# Shaping a minibinder for a STAS/SEC14 domain protein

The target is a STAS/SEC14 domain-containing protein from Gammaproteobacteria. Its site combines loops with a neighboring helix and mixes hydrophobic and charged side chains.

Target sequence: MKYKAAFSLNLNQQVLVVTALGVWTIADAKDYVRQLRALVQPIMAQSWAIIMDTTCWKMCPADVFALLQDNTRWCFEHNLLMAVTILPDDQLLQWQFSKATAIAKPEGFISQTAADLVTARQMVRAAGYSLSD

Starting minibinder, 94 residues: SSSSSSSSSASSEEREENRELVEIMLDILDDTLDFIKDEDLSRREKRIIVRSVRKNAKYAIRELKENGGSDEDLQEVRDAYADFLDEVDELDEQ

A model of the two together, with the target as the first chain:
Amino acid sequence: MKYKAAFSLNLNQQVLVVTALGVWTIADAKDYVRQLRALVQPIMAQSWAIIMDTTCWKMCPADVFALLQDNTRWCFEHNLLMAVTILPDDQLLQWQFSKATAIAKPEGFISQTAADLVTARQMVRAAGYSLSD
Amino acid sequence: SSSSSSSSSASSEEREENRELVEIMLDILDDTLDFIKDEDLSRREKRIIVRSVRKNAKYAIRELKENGGSDEDLQEVRDAYADFLDEVDELDEQ
Repeated sequence: MKYKAAFSLNLNQQVLVVTALGVWTIADAKDYVRQLRALVQPIMAQSWAIIMDTTCWKMCPADVFALLQDNTRWCFEHNLLMAVTILPDDQLLQWQFSKATAIAKPEGFISQTAADLVTARQMVRAAGYSLSD
Repeated sequence: SSSSSSSSSASSEEREENRELVEIMLDILDDTLDFIKDEDLSRREKRIIVRSVRKNAKYAIRELKENGGSDEDLQEVRDAYADFLDEVDELDEQ
């Protein structure tokens, strides 16, 4: 069986760490949304943060980005108040992702970029979110 | 290396994966052309995007080759990429 993980999710206390990998299909995006929403159930009654590691993300068709925009809206409605993104090198992917996440943000939402995961973890800690290392 | 016993044709699963990758690449080319039209990008910005698309097409072709993609799969991606370039060039003209 050829297996290729399109993403990895790791819930670490108040912080969801997402790693996006390769080229996504719409099925990958739907699976991502389903797993993300299930995983954050225990913490989403209060503020939480996400780290998006997209350094190995290649590209996605437009319907994937539409689904991701809807999921960003869902996260905002369920107390996501901070996101730190580690951007891919690819400029087209950066622009498409930026467009997909440029929706109305809740009051006090923090959006930052980081050069790497170590820095991203430091940023969420500095904002008051707990996570173990 | 390609010895006489090194490869069978791609399995039915590999052929389906290859067709999915071809279709995704074609969708991305169409979506990117729409993005260029919708965002009213400068010529410099278009060149940056074209460079990204070239990289992505090369990536798709490499993946197809490694997964036993047919000559038809490869040619379909190459033809779509060439059509994309022609479309971008047309947007730069009056």

The binder meets the site mainly through its first and second helices. Each candidate makes replacements in the template, the best design so far, and is compared with it. Residues belong to the binder unless marked as the target's. All structures and outcomes come from comparing computed models, not from measurement.

## I24V/N67H

What does I24V/N67H do, shortening a helix 1 side chain and adding a ring to helix 2?

Prediction: The candidate is predicted to bind better and becomes the template. V24 keeps isoleucine's contacts with target V23 and T25 and adds target P61. Position 67 trades a hydrogen bond to target K2 for packing against target Y3, while E63 gains a salt bridge to target K4. Either replacement could be responsible.

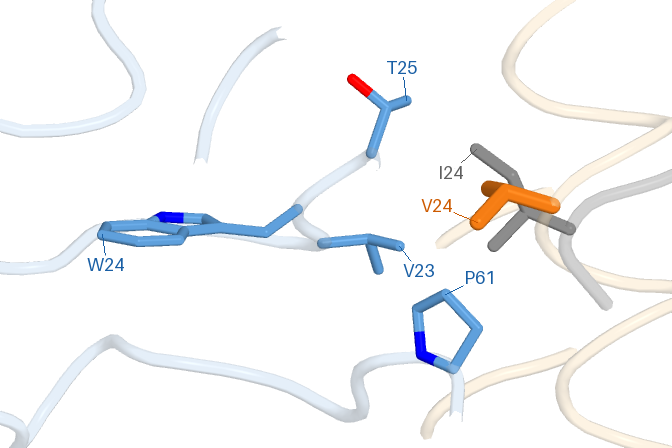
I24V, with the old side chain gray, the new one orange, and target V23, W24, T25 and P61 blue. In every panel, a dashed line is a polar contact in that particular model; the discussion ignores those that don't recur across predictions.

## T32M/E45R

How does T32M/E45R fare, with a longer side chain in helix 1 and a reversed charge in helix 2?

Prediction: Predicted affinity decreases sharply, so the template stays. T32 only grazes target M59 and L92, and E45 rests against target W95. The candidate cannot be placed reliably on the target, leaving the cause unclear.

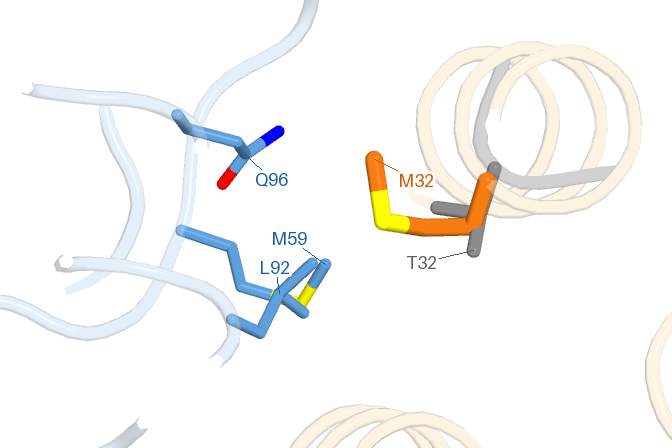
T32M beside target M59, L92 and Q96.

## E17A

What happens when E17A removes a charge from helix 1?

Prediction: This is a better predicted binder, and A17 is kept. Glutamate touches target M1, K2 and Y3 and forms a salt bridge with that lysine, whereas alanine retains only target Y3. Lost contacts do not explain a gain, though alanine's preference for helices may contribute.

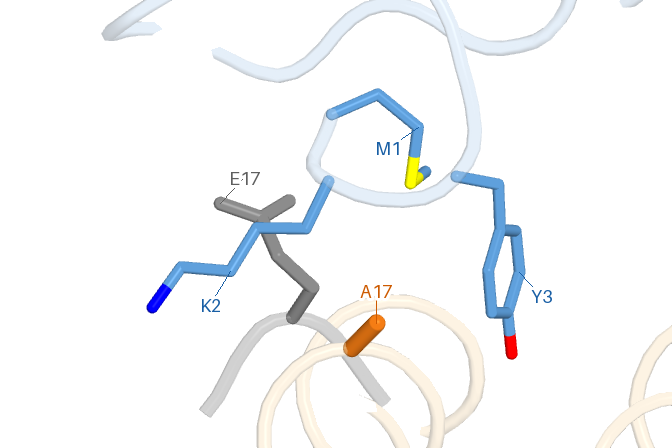
E17A near target M1, K2 and Y3.

## I49F/N56K

What comes of I49F/N56K, which gives helix 2 an aromatic ring and a positive charge?

Prediction: The pair is predicted to bind more tightly and is carried forward. F49 lies against target L92 and W95, as isoleucine does. K56 preserves asparagine's contact with target M59, adding a hydrogen bond to the target K58 backbone and a salt bridge to target D90. Lysine's reach and charge seem suited to this spot, although its share of the gain is not isolated.

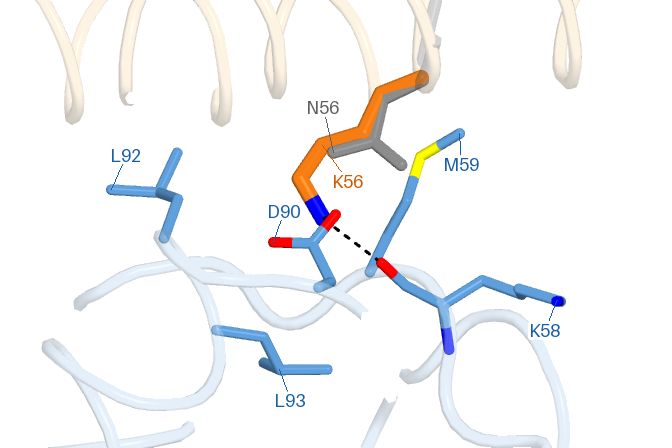
N56K among target K58, M59, D90, L92 and L93.

## N18I

How does N18I, a polar-to-hydrophobic replacement in helix 1, affect the design?

Prediction: It is predicted to bind worse and is dropped. Asparagine both touches and hydrogen-bonds to target Y3, while isoleucine merely brushes target M1. A17, L21 and H67 also lose target Y3, suggesting that the amide holds the tyrosine in place for them.

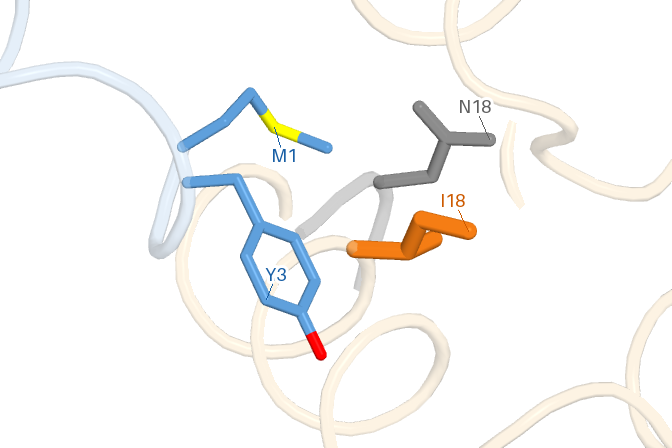
N18I with target M1 and Y3.

## E16R/K56E

What if E16R/K56E reverses a charge in each interface helix?

Prediction: The candidate is far less likely to bind, by the model, and is set aside. Position 16 has no lasting target contact in either form. E56 touches target K58 and M59 and hydrogen-bonds to the latter's backbone, but the salt bridge to target D90 disappears. Repulsion between the acids is a plausible contributor.

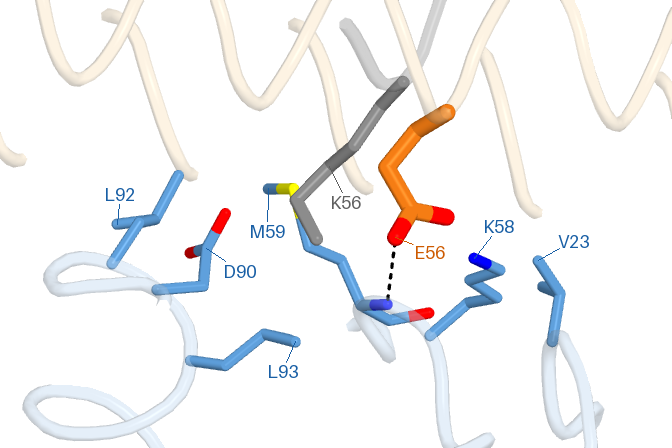
K56E near target K58, M59 and D90.

## V24E

What follows when V24E puts an acid into helix 1?

Prediction: Predicted affinity decreases greatly, and valine stays. In the template, V24 nestles against target V23, M59 and P61. Glutamate reaches target V23 and T25 instead, and I28 loses target C60. This largely nonpolar patch probably offers little compensation for pulling a charge out of water.

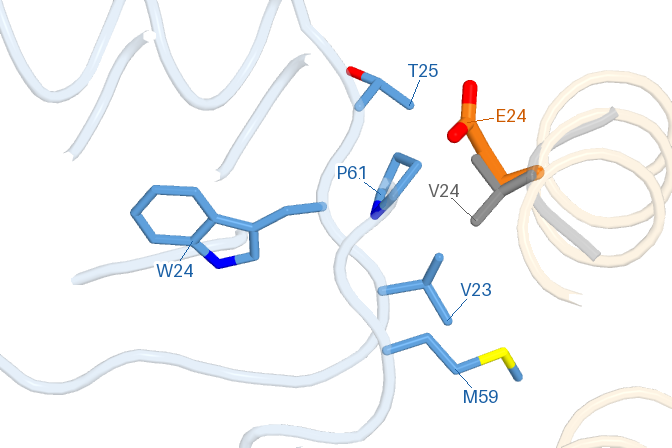
V24E amid target V23, W24, T25, M59 and P61.

## F49L/L64F

Does F49L/L64F, exchanging phenylalanine and leucine within helix 2, make a difference?

Prediction: It is a poorer predicted binder, so neither replacement is kept. L49 retains target L92 but lacks the ring's contact with target W95. Position 64 goes from skimming target Y3 to having no stable partner. The cost could come from either position.

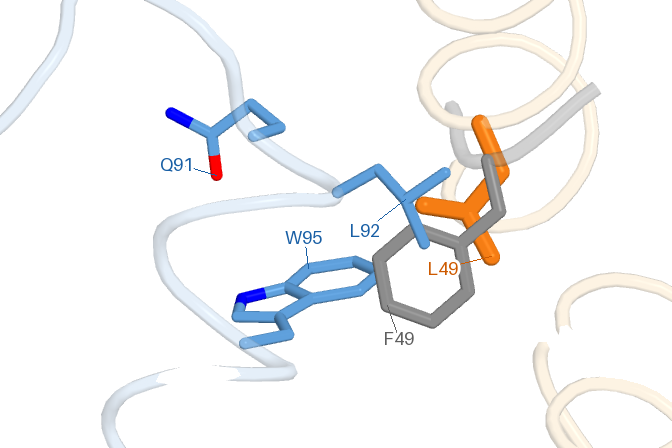
F49L facing target Q91, L92 and W95.

## V24G/K56L

What does V24G/K56L do, removing a helix 1 side chain and a helix 2 charge?

Prediction: The candidate is predicted to bind much more weakly and is discarded. No dependable bound arrangement emerges, so only chemistry offers a guide. Glycine lacks valine's packing surface and tends to loosen helices, while leucine cannot reproduce lysine's polar bonds to target K58 and D90.

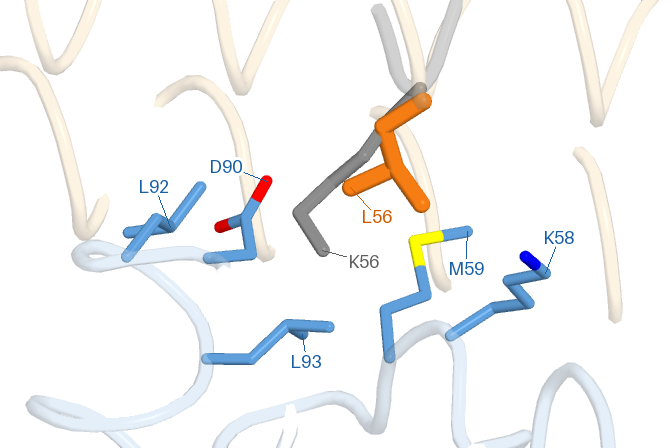
K56L alongside target K58, M59 and D90.

## K56Q/L64M

How does K56Q/L64M fare, placing a neutral amide and a flexible hydrophobic side chain in helix 2?

Prediction: It is a much poorer predicted binder, and the template stands. Q56 still touches target M59 but loses the bonds to target D90 and the target K58 backbone. Position 64 stays at the fringe of target Y3, making the missing lysine the likelier cause.

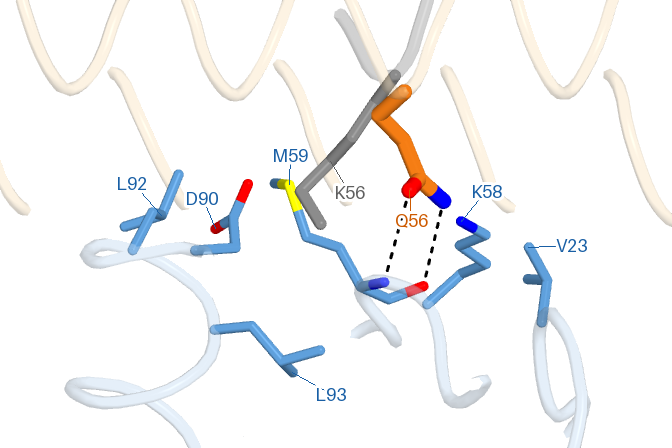
K56Q with target V23, K58, M59 and D90.

## I28V

What happens when I28V trims a carbon from a helix 1 side chain?

Prediction: Predicted affinity increases, and V28 enters the template. It keeps isoleucine's contacts with target M59 and C60 but releases target P61, while V24 picks up target T25. The smaller side chain may let the helix settle more comfortably against these loops.

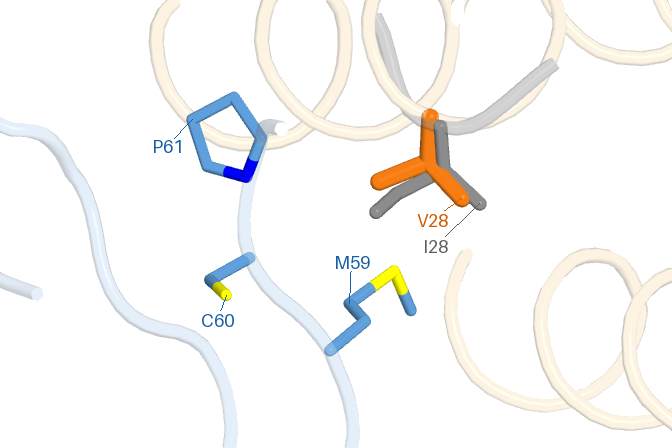
I28V against target M59, C60 and P61.

## E16M/F49H

What is the effect of E16M/F49H, with methionine in helix 1 and a polar ring in helix 2?

Prediction: This candidate is predicted to bind worse and goes no further. Position 16 shifts from target K2 to target M1, and H49 keeps target L92 but loses target W95. T32 and F35 also part from target L92, and E39 loses its salt bridge to target K99. That suggests a looser fit along the target helix, without singling out either replacement.

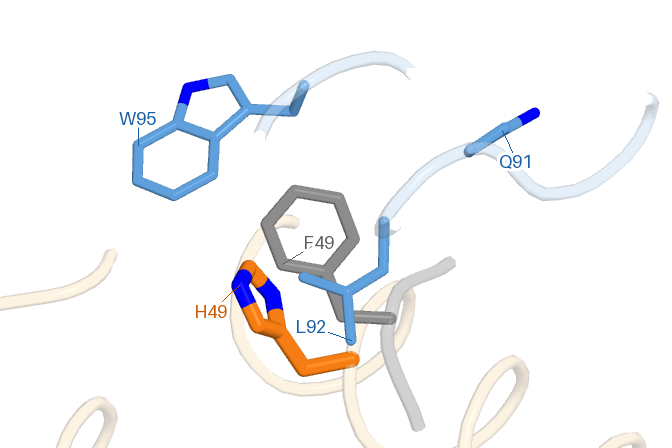
F49H beside target Q91, L92 and W95.

## I61L

Does I61L, which moves a side-chain branch in helix 2, matter?

Prediction: Predicted affinity is about the same, and I61 remains. Neither residue engages the target consistently, and their similar size and chemistry probably make them interchangeable here.

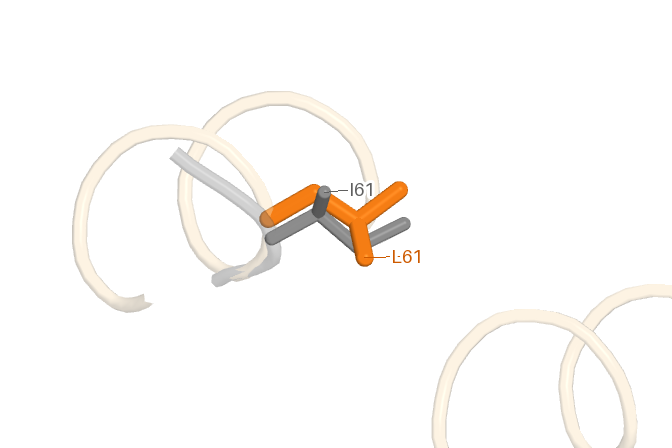
I61L, with no target residue near enough to be drawn.

## S3D/I48L

What comes of S3D/I48L, adding an acid to the N-terminal loop and reshaping a helix 2 side chain?

Prediction: The candidate is more likely to bind, by the model, and both replacements are adopted. Position 3 has no regular target partner before or after, and L48 meets target Q91 just as isoleucine does. Elsewhere, F35 gains target Q96, and S52 gains hydrogen bonds to the backbone of target Q91 and L92. Leucine may adjust how helix 2 sits, but a contribution from D3 cannot be excluded.

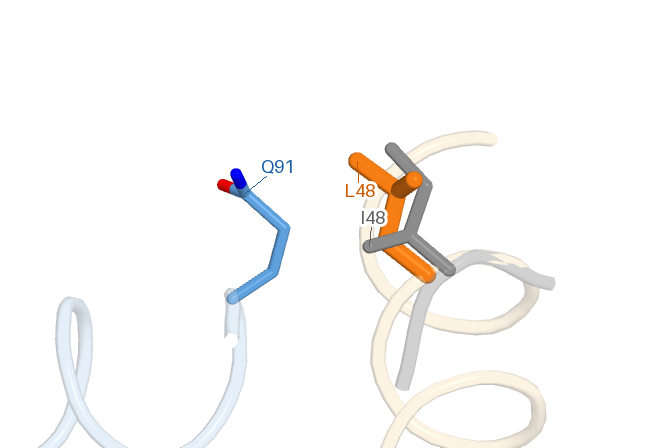
I48L next to target Q91.

## F49A

What if F49A cuts a helix 2 ring back to a methyl group?

Prediction: It is predicted to bind about as well, and the template keeps F49. Phenylalanine presses against target Q91, L92 and W95, whereas alanine scarcely reaches the latter residues. E45 now meets target W95, perhaps compensating. The ring thus appears dispensable here, so its loss alone is a doubtful explanation for the leucine and histidine candidates.

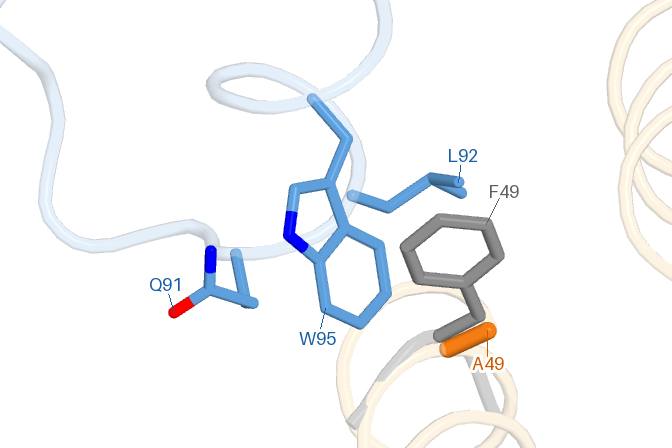
F49A near target Q91, L92 and W95.

## E39M

How does E39M, removing a charge from the loop between the interface helices, play out?

Prediction: The result is a comparable predicted binder, and E39 stays. Methionine preserves the contact with target W95 but forfeits the salt bridge to target K99, while S52 loses its hydrogen bond to target D90. These polar links may add little net benefit, since water competes for them.

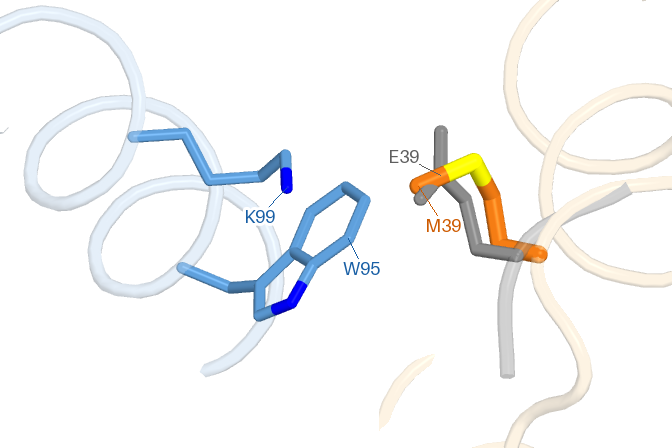
E39M with target W95 and K99.

## Y59L

What does Y59L do, making an aromatic helix 2 position aliphatic?

Prediction: Predicted affinity hardly changes, and Y59 is retained. Both side chains lean on target K58, suggesting that either hydrocarbon surface suits the lysine's long stem. Elsewhere, K56 gains target L92, while N18 loses its packing against target Y3 and S52 its bond to the target Q91 backbone.

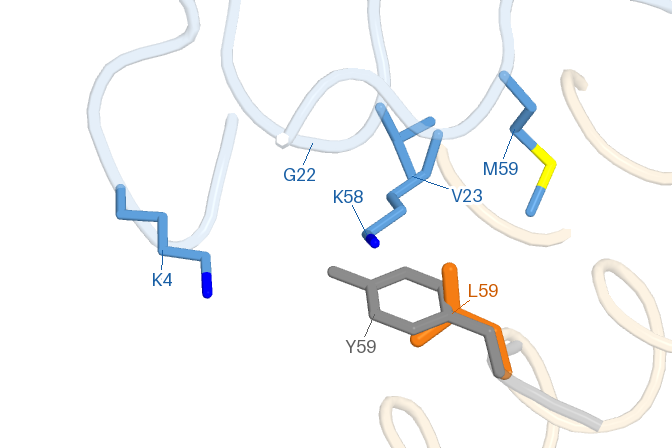
Y59L among target K4, G22, V23, K58 and M59.

## I24V/N67H/E17A/I49F/N56K/I28V/S3D/I48L together

The best design overall combines these replacements. It is predicted to bind far better than the starting design, with a confidently modelled interface.

Final sequence: SSDSSSSSSASSEEREANRELVEVMLDVLDDTLDFIKDEDLSRREKRLFVRSVRKKAKYAIRELKEHGGSDEDLQEVRDAYADFLDEVDELDEQ

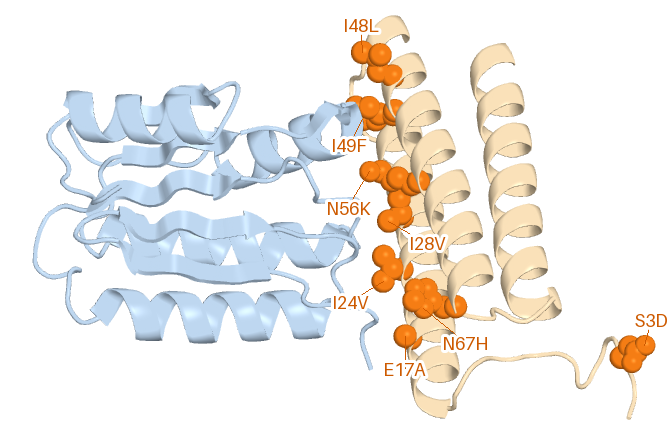
The final complex, with the target pale blue, the binder pale orange and the side chains that differ from the start as orange spheres.

What does this target want from a binder?

The predictions favor compact hydrophobic side chains in helix 1, with valines at 24 and 28 facing the loop patch around target V23, M59 and P61. They also favor alanine at 17 and a hydrogen-bonding asparagine at 18 beside target Y3. In helix 2, they favor lysine at 56, lying along target M59 and reaching target D90. Every candidate that removes it is predicted to bind far worse, though each carries a second replacement.

D31 bonds to the target A62 backbone, while F35 and S52 engage the region around target L92, but none is tested by replacement. H67, L48 and D3 have support only as members of pairs. Alanine at 49, methionine at 39 and leucine at 59 or 61 are each tolerated.

The predictions argue against an acid at 24, isoleucine at 18 and giving up the positive charge at 56, as well as the pairs T32M/E45R, F49L/L64F and E16M/F49H.